Engineer: The target is a hemerythrin-like domain-containing protein from an Acidobacteriota bacterium.

Target sequence: MANQCIQHLLEEHRAAERVLDAFDAFLDRLEASPAWTAAHEEAFAPIRAFLAGHWPAHRQKEEQLFFPVLEAFLPRDAGPLEVLRGEFEEIAGETDRVLLSANLIAHGGVHAKTLHAFQRAARALCQLLRDHIYKVDRVLFPMVARQLPPEKDGELLAAMHAAGRSRATAGFRMRSS

Starting minibinder: MTKEQAKDALKVSLEFFRHRPRKHSLKSTKADFKKLGPKLSEEDRKELEKEFKEAVKKYKKSQ

Predicted structure:
């Protein structure tokens, strides 16, 4: 089966999309009934974990391991890779705004301005993440799948697994359930 | 950079714009055509420029 490193990243995209669906549902409930109770914090916890840990780890795999491979096919200094790098920064910025405003709400109460800032940033972030996933899934992966040698695929997959273990050890431990 | 590589890069850039057109991606794709278009065969350049023009027309109509 070709392109195991691509399959690895696709699986992370499917997991990300499930979190984004949960995030949309969380935002819909918040909009319909503004409140931030212990139940809201419990529902937001996996979204916070994704934004603070899983997504940055995924970005690292794309940016540090996958994108250098793409430079054999695409110009480094122009075109699509610059768009994606810019999107990473936009995503990071909106992530910071989401996490900051969620903390302000949790500790300072539900105020209209803070809630609006949270919802605006969260909706923008969800759209940015879905747009990024679409571009990588539908545009870049098909191009690479045709041309990635099996030996290189194996090297990338091993590096992606090693990167995941390093981040898990550093703070994103698997919880027993 | 080969002509085929330049063509593939422009196709990717155009598809990024088409997926969710924004002022930023319009500017990015225009810059890519300026930089990479001259590296294409005349036939490929005209074909891709036509596709881009149609995508821009659709985007502006939706504003």
């Amino acid at each position: 089966m070709a392109n195991q490193c691509i399959q690895h990243l696709l699986e992370e995209h499917r997991a990300a999309e499930r979190v984004l669906d949960a995030f949309d549902a969380f935002l819909d409930r918040l909009e319909a009934s503004p409140a931030w109770t212990a139940a809201h914090e419990e529902a937001f916890a996996p979204i916070r974990a994704f934004l603070a840990g899983h997504w940055p780890a995924h970005r690292q795999k794309e940016e540090q391991l996958f994108f250098p491979v793409l430079e054999a096919f695409l110009p480094r200094d122009a075109g699509p890779l610059e768009v994606l790098r810019g999107e990473f920064e936009e995503i990071a910025g909106e992530t910071d705004r989401v996490l900051l405003s969620a903390n302000l709400i949790a500790h300072g109460g539900v105020h209209a301005k803070t809630l609006h800032a949270f919802q605006r940033a969260a909706r923008a972030l969800c759209q940015l993440l879905r747009d990024h996933i679409y571009k990588v899934d539908r545009v870049l992966f098909p191009m690479v799948a045709r041309q990635l040698p099996p030996e290189k695929d194996g090297e990338l997959l091993a590096a992606m697994h090693a990167a995941g273990r390093s981040r898990a050890t550093a703070g994103f431990r698997m919880r027993s359930s | 950079m080969t002509k085929e590589q330049a063509k593939d890069a422009l196709k990717v850039s155009l598809e990024f714009f088409r997926h969710r057109p924004r002022k930023h991606s319009l500017k990015s794709t225009k810059a890519d055509f300026k930089k990479l278009g001259p590296k294409l065969s005349e036939e490929d350049r005209k074909e891709l420029e036509k596709e881009f023009k149609e995508a821009v027309k659709k985007y502006k109509k939706s504003q």

Analyst: Every structure and outcome here is a prediction, with no measured affinity behind it.

Engineer: The first trial is H19Q+R20N. Binder H19 hydrogen-bonds to target D131 and lies against Y134, while binder R20 forms a salt bridge with D131 and a hydrogen bond with Q127. What happens?

Analyst: Predicted binding is much weaker, so the starting design remains the template for further substitutions. Q19 hydrogen-bonds to target Y134, and N20 to D131 and K135. These neutral amides probably cannot make up for the lost charge pairing, though either substitution could be responsible.

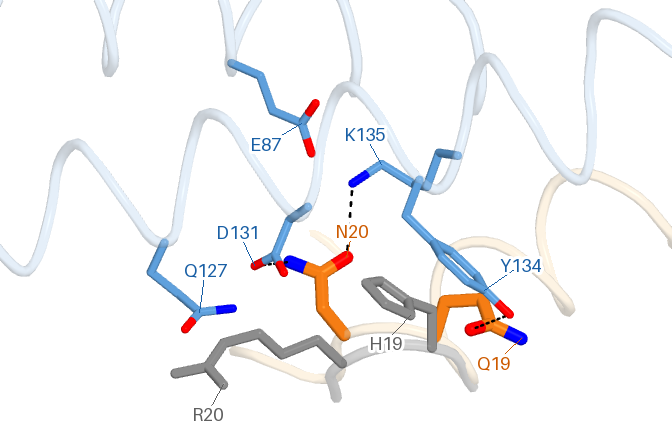
H19Q+R20N near target Q127, D131, Y134 and K135, with old side chains gray, new ones orange and target residues blue. Here and below, any dashes link polar atoms that lie close in one sampled model; the text counts only contacts that most of the models share.

Engineer: What about R22K? This loop arginine forms a salt bridge with target E90.

Analyst: It is predicted to be damaging. K22 keeps the charge but finds no lasting partner, perhaps because lysine lacks arginine's reach and its broad hydrogen-bonding tip.

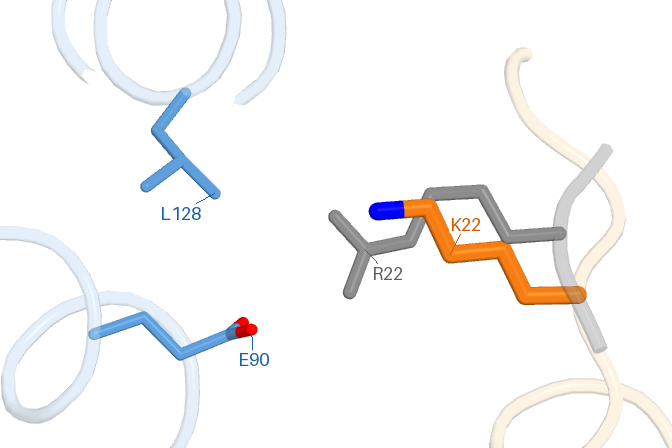
R22K with target E90 and L128.

Engineer: Next is M1G+F16L+R20L. M1 touches target P75 and R20 pairs with D131. F16, on the binder's first helix, sits among target P80, V83, L84, K135, V139 and L140.

Analyst: The modelled interface deteriorates sharply, and no reliable binding arrangement emerges. Leucine at 20 cannot pair with an aspartate, which may matter, but the three effects cannot be separated.

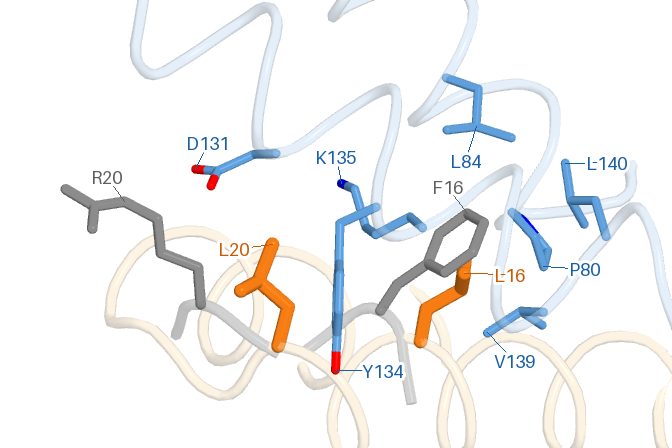
F16L and R20L with target P80, L84, D131, K135 and V139.

Engineer: And S13L+F16E? S13 rests against target P80, beside the patch that F16 covers.

Analyst: The pair is predicted to be strongly deleterious, leaving the binder's placement uncertain. Burying a charged glutamate in a largely hydrophobic patch would be costly, and the bulkier L13 might also crowd the target's proline.

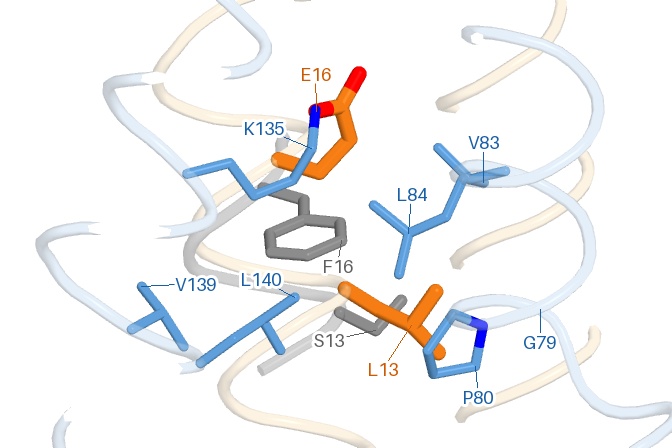
S13L+F16E with target P80, V83, L84 and V139.

Engineer: How does F16L fare alone, replacing the ring in that same patch?

Analyst: It is predicted to be tolerated, with no clear gain, so the template keeps F16. L16 still touches target P80, L84, K135 and V139, though not V83 or L140. A smaller hydrophobic side chain seems enough here, so F16L by itself does not explain the result of M1G+F16L+R20L.

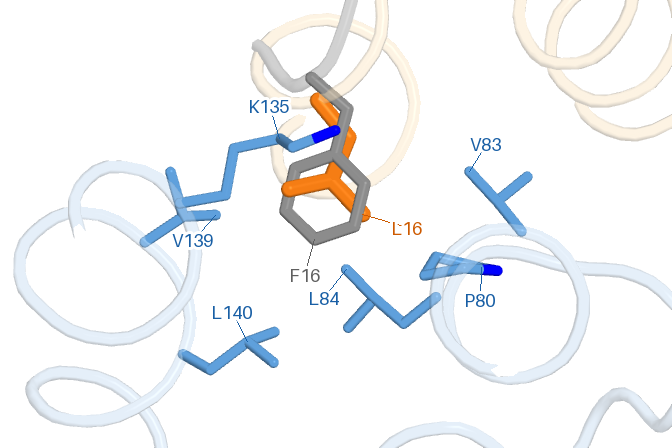
F16L with target P80, V83, L84, K135, V139 and L140.

Engineer: Now take F16L+H19E+L36K. Besides F16 in its patch, this changes H19, next to target D131 and Y134, and L36, against target P75.

Analyst: Predicted binding is far weaker, and the binder has no convincing position. Since F16L alone is tolerated, suspicion falls on the new charges. E19 could repel the target's aspartate, and K36 would bring a charge to a nonpolar contact.

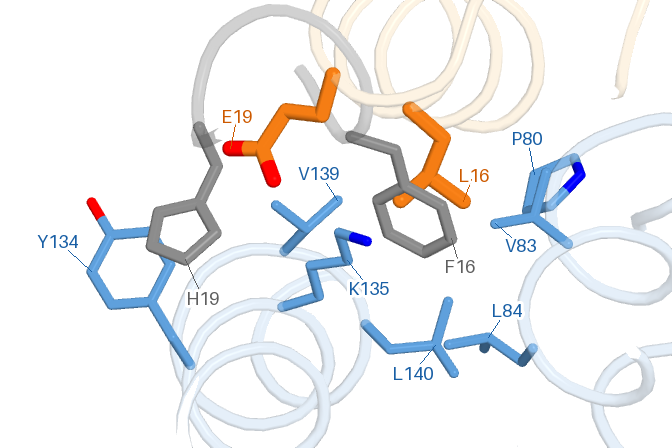
F16L and H19E with target P80, L84, Y134, K135 and V139.

Engineer: What does R22T+K35R+E42K do? R22 pairs with target E90, K35 leans on target A78, and binder E42 has no regular contact.

Analyst: The modelled interface deteriorates. T22 and K42 make no persistent contact, R35 only grazes target A78 and G79, and binder H19 stops packing against D131. Losing the E90 salt bridge may contribute, as with R22K.

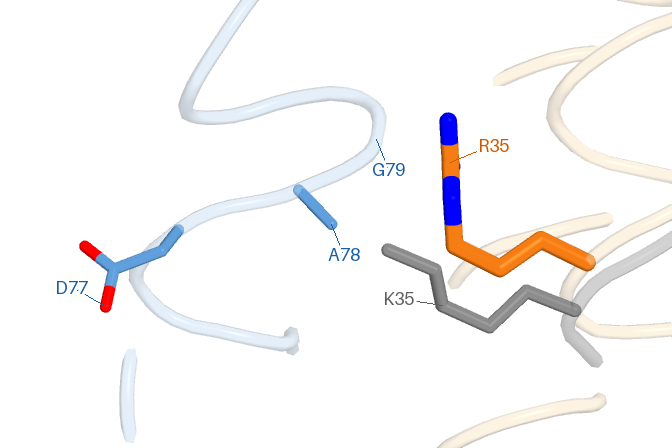
K35R with target D77, A78 and G79.

Engineer: Then comes A9V+K39L. A9, on the first helix, touches target P75, while K39, on the second, has no consistent partner.

Analyst: This is predicted to be advantageous, and it becomes the template. V9 packs against target L74 and P80, and binder E15 gains a hydrogen bond to Y134. Valine plausibly fills that hydrophobic space better than alanine. L39 makes no consistent contact either, but an indirect contribution cannot be excluded.

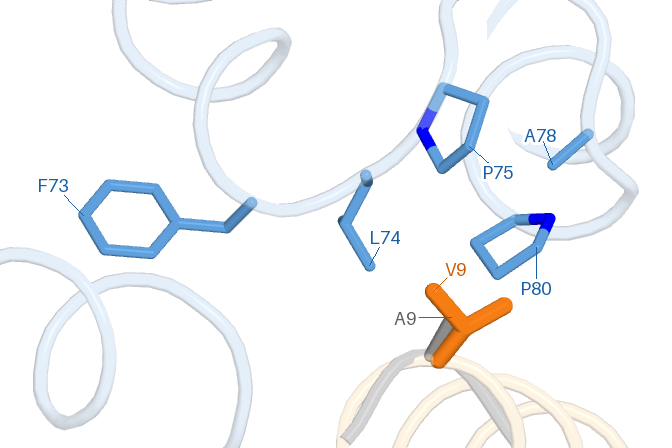
A9V with target L74, P75 and P80.

Engineer: On that template, what about V9M+F16Y+H19K? V9 touches target L74 and P80, F16 fills its patch, and H19 meets target D131 and Y134.

Analyst: The combination is predicted to be neutral, so the template stands, but the binder sits differently. M9 takes over much of F16's patch, Y16 moves to target R130, D131 and Y134, and K19 just brushes Y134. Methionine may compensate by covering the vacated hydrophobic surface. This says little about these residues in the original arrangement.

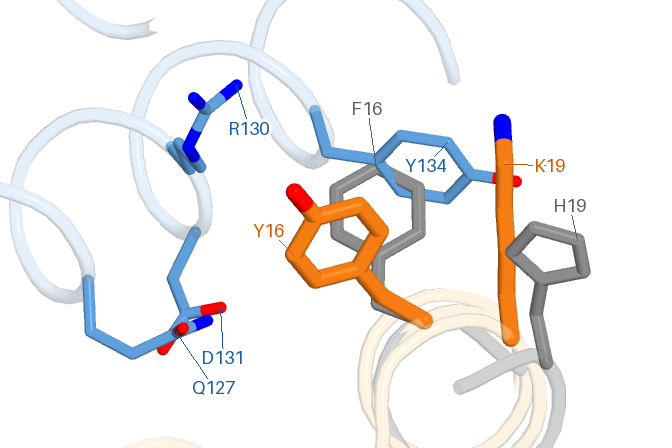
F16Y and H19K with target R130, D131 and Y134, the old binder laid onto the new pose.

Engineer: Next is D32S. D32, on the binder's second helix, hydrogen-bonds to the backbone of target G79.

Analyst: Predicted binding is weaker, although S32 preserves that bond. Elsewhere, binder V12 loses target L74, S13 loses P80, and E15 loses its hydrogen bond to Y134. New contacts from V9 to target P75 and S28 to E82 apparently do not compensate.

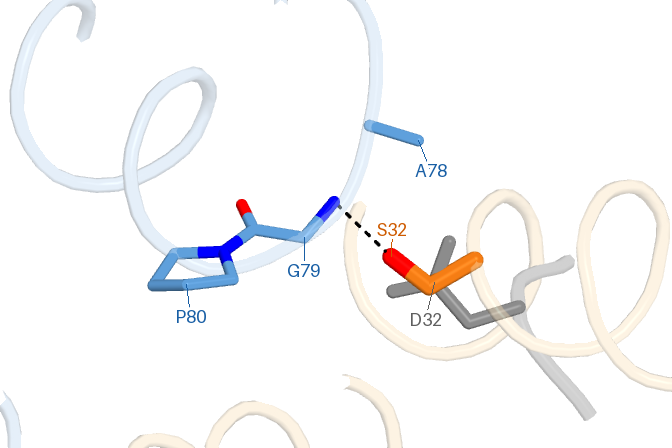
D32S with target A78, G79 and P80.

Engineer: And D32P, replacing the same partner of the target's G79 backbone?

Analyst: It is predicted to be deleterious. P32 rests on G79 without the hydrogen bond, and the same first-helix contacts disappear as with serine. Proline covers little of the target's loop and may also strain the binder's helix.

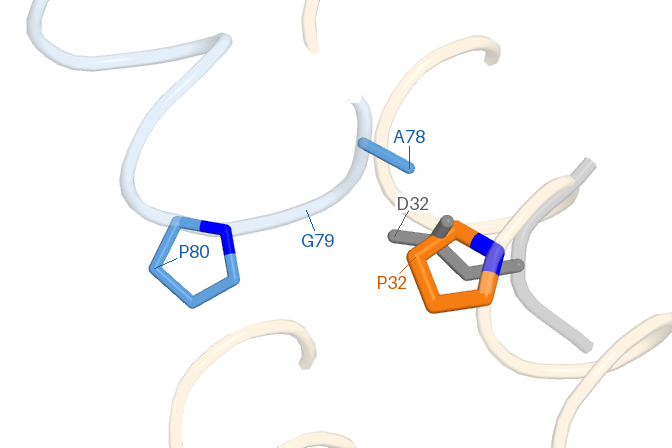
D32P with target A78, G79 and P80.

Engineer: Consider F16H+H19I+D32Y, which alters the contacts with the hydrophobic patch, target D131 and Y134, and target G79 respectively.

Analyst: The modelled interface deteriorates severely, with no dependable placement of the binder. Histidine is more polar than phenylalanine, and isoleucine cannot hydrogen-bond to the target's aspartate. Either could matter, and the tyrosine's role is unresolved.

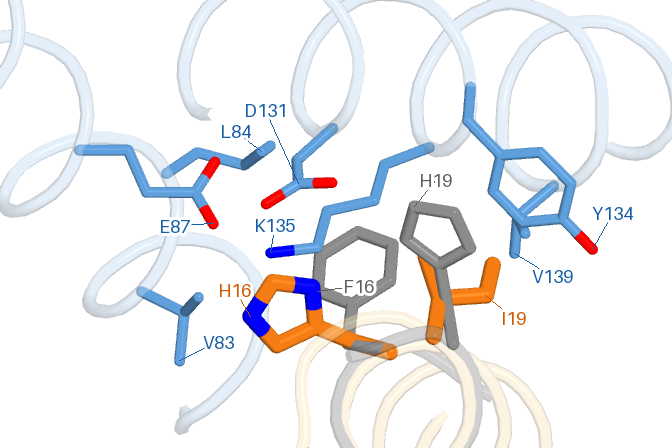
F16H and H19I with target V83, L84, D131 and Y134, the variant laid onto the earlier design's pose.

Engineer: How about R20H+D32F? R20 touches target Q127 and forms the D131 salt bridge, and D32 bonds to target G79.

Analyst: This is predicted to be highly damaging. H20 hydrogen-bonds to D131 without a salt bridge, while F32 spreads over target P75, A78 and G79. The lost charge pairing is a plausible cause, so phenylalanine at 32 cannot be judged separately.

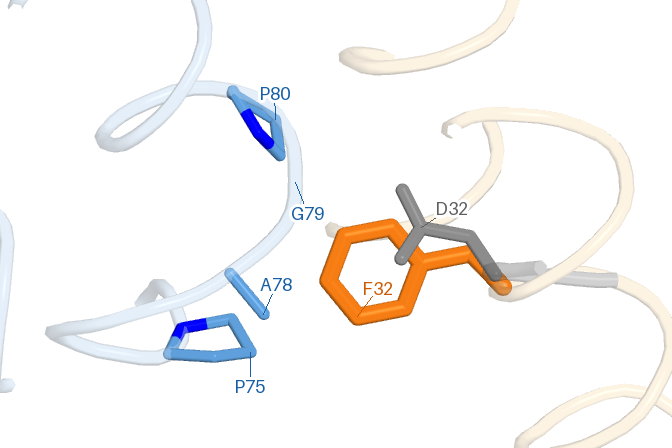
D32F with target P75, A78, G79 and P80.

Engineer: Now F16L+R20Q+S28N. F16 occupies its patch, R20 pairs with target D131, and S28 only skims target G79 and V83.

Analyst: Predicted binding is much weaker. L16 retains just target P80 and K135, Q20 hydrogen-bonds to D131 and K135, and N28 touches V83. Every replacement of R20 has accompanied a large predicted loss, suggesting that its charge matters, although it is never changed alone.

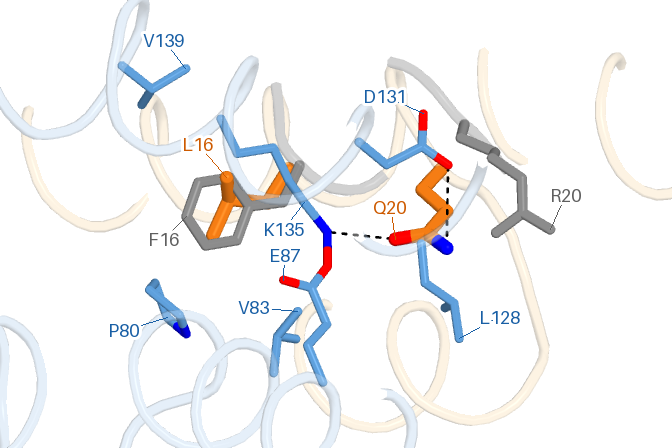
F16L and R20Q with target P80, V83, D131 and K135.

Engineer: What happens with D32L, again replacing the aspartate bonded to target G79?

Analyst: It is predicted to be beneficial, and L32 joins the template. Leucine packs on target P75, A78 and G79, while binder H24 and S28 gain hydrogen bonds to E82. Covering this nonpolar loop seems to outweigh the backbone bond and the loss of a few contacts elsewhere, including E15 with target Y134. Serine and proline offer less cover. Phenylalanine reaches the same residues, but R20H may have masked any benefit.

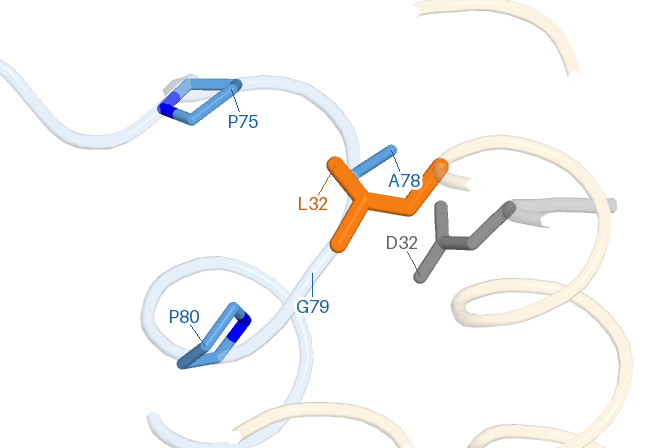
D32L with target P75, A78, G79 and P80.

Engineer: And R22T+H24F+L26M? R22 pairs with target E90, H24 hydrogen-bonds to target E82 and touches V83, and binder L26 has no stable contact.

Analyst: The modelled interface improves, and all three carry forward. F24 packs on target E82 and V83, while T22 and M26 form no lasting contacts. Binder R20 now makes additional salt bridges with target E87 and E90. That may explain why losing R22 is affordable here, unlike earlier. The phenyl ring may help too, but no substitution is isolated.

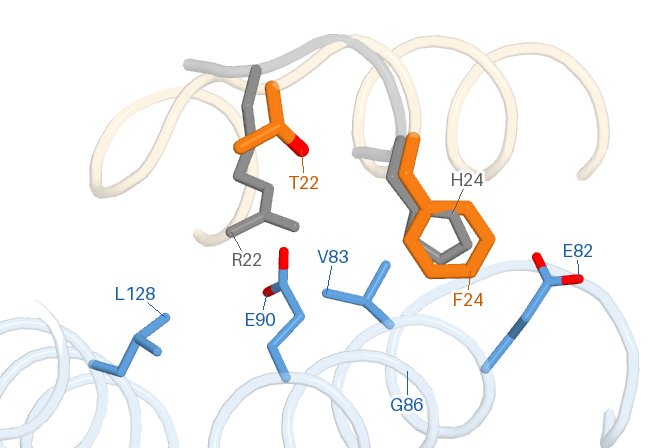
R22T and H24F with target E82, V83, G86 and E90.

Engineer: Which design is best overall?

Analyst: That one, carrying A9V+R22T+H24F+L26M+D32L+K39L. Its predicted binding is far stronger than the starting design's, and its interface is modelled with confidence.

Final sequence: MTKEQAKDVLKVSLEFFRHRPTKFSMKSTKALFKKLGPLLSEEDRKELEKEFKEAVKKYKKSQ

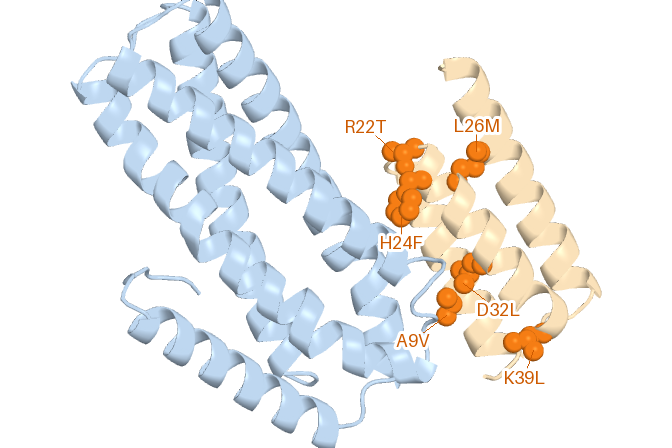
The final complex, with the target pale blue, the binder pale orange and the side chains that differ from the start as orange spheres.

Engineer: So what does this target want from a binder?

Analyst: The predictions favor a hydrophobic face on the first helix, with V9, V12 and F16 covering target L74, P80, V83, L84 and V139. Leucine can also serve at 16. On the second helix, they favor leucine at 32 over the target's loop from P75 to G79, alongside L36, and they accommodate phenylalanine at 24 against V83.

At the polar edge, they favor H19 against target D131 and Y134, and arginine at 20 to pair with D131, E87 and E90. Arginine at 22 seems valuable unless another residue engages E90.

They argue against serine or proline at 32. Less directly, because the evidence comes from combined substitutions, they also disfavor replacing R20, putting glutamate or histidine at 16, and placing an acid at 19 beside target D131.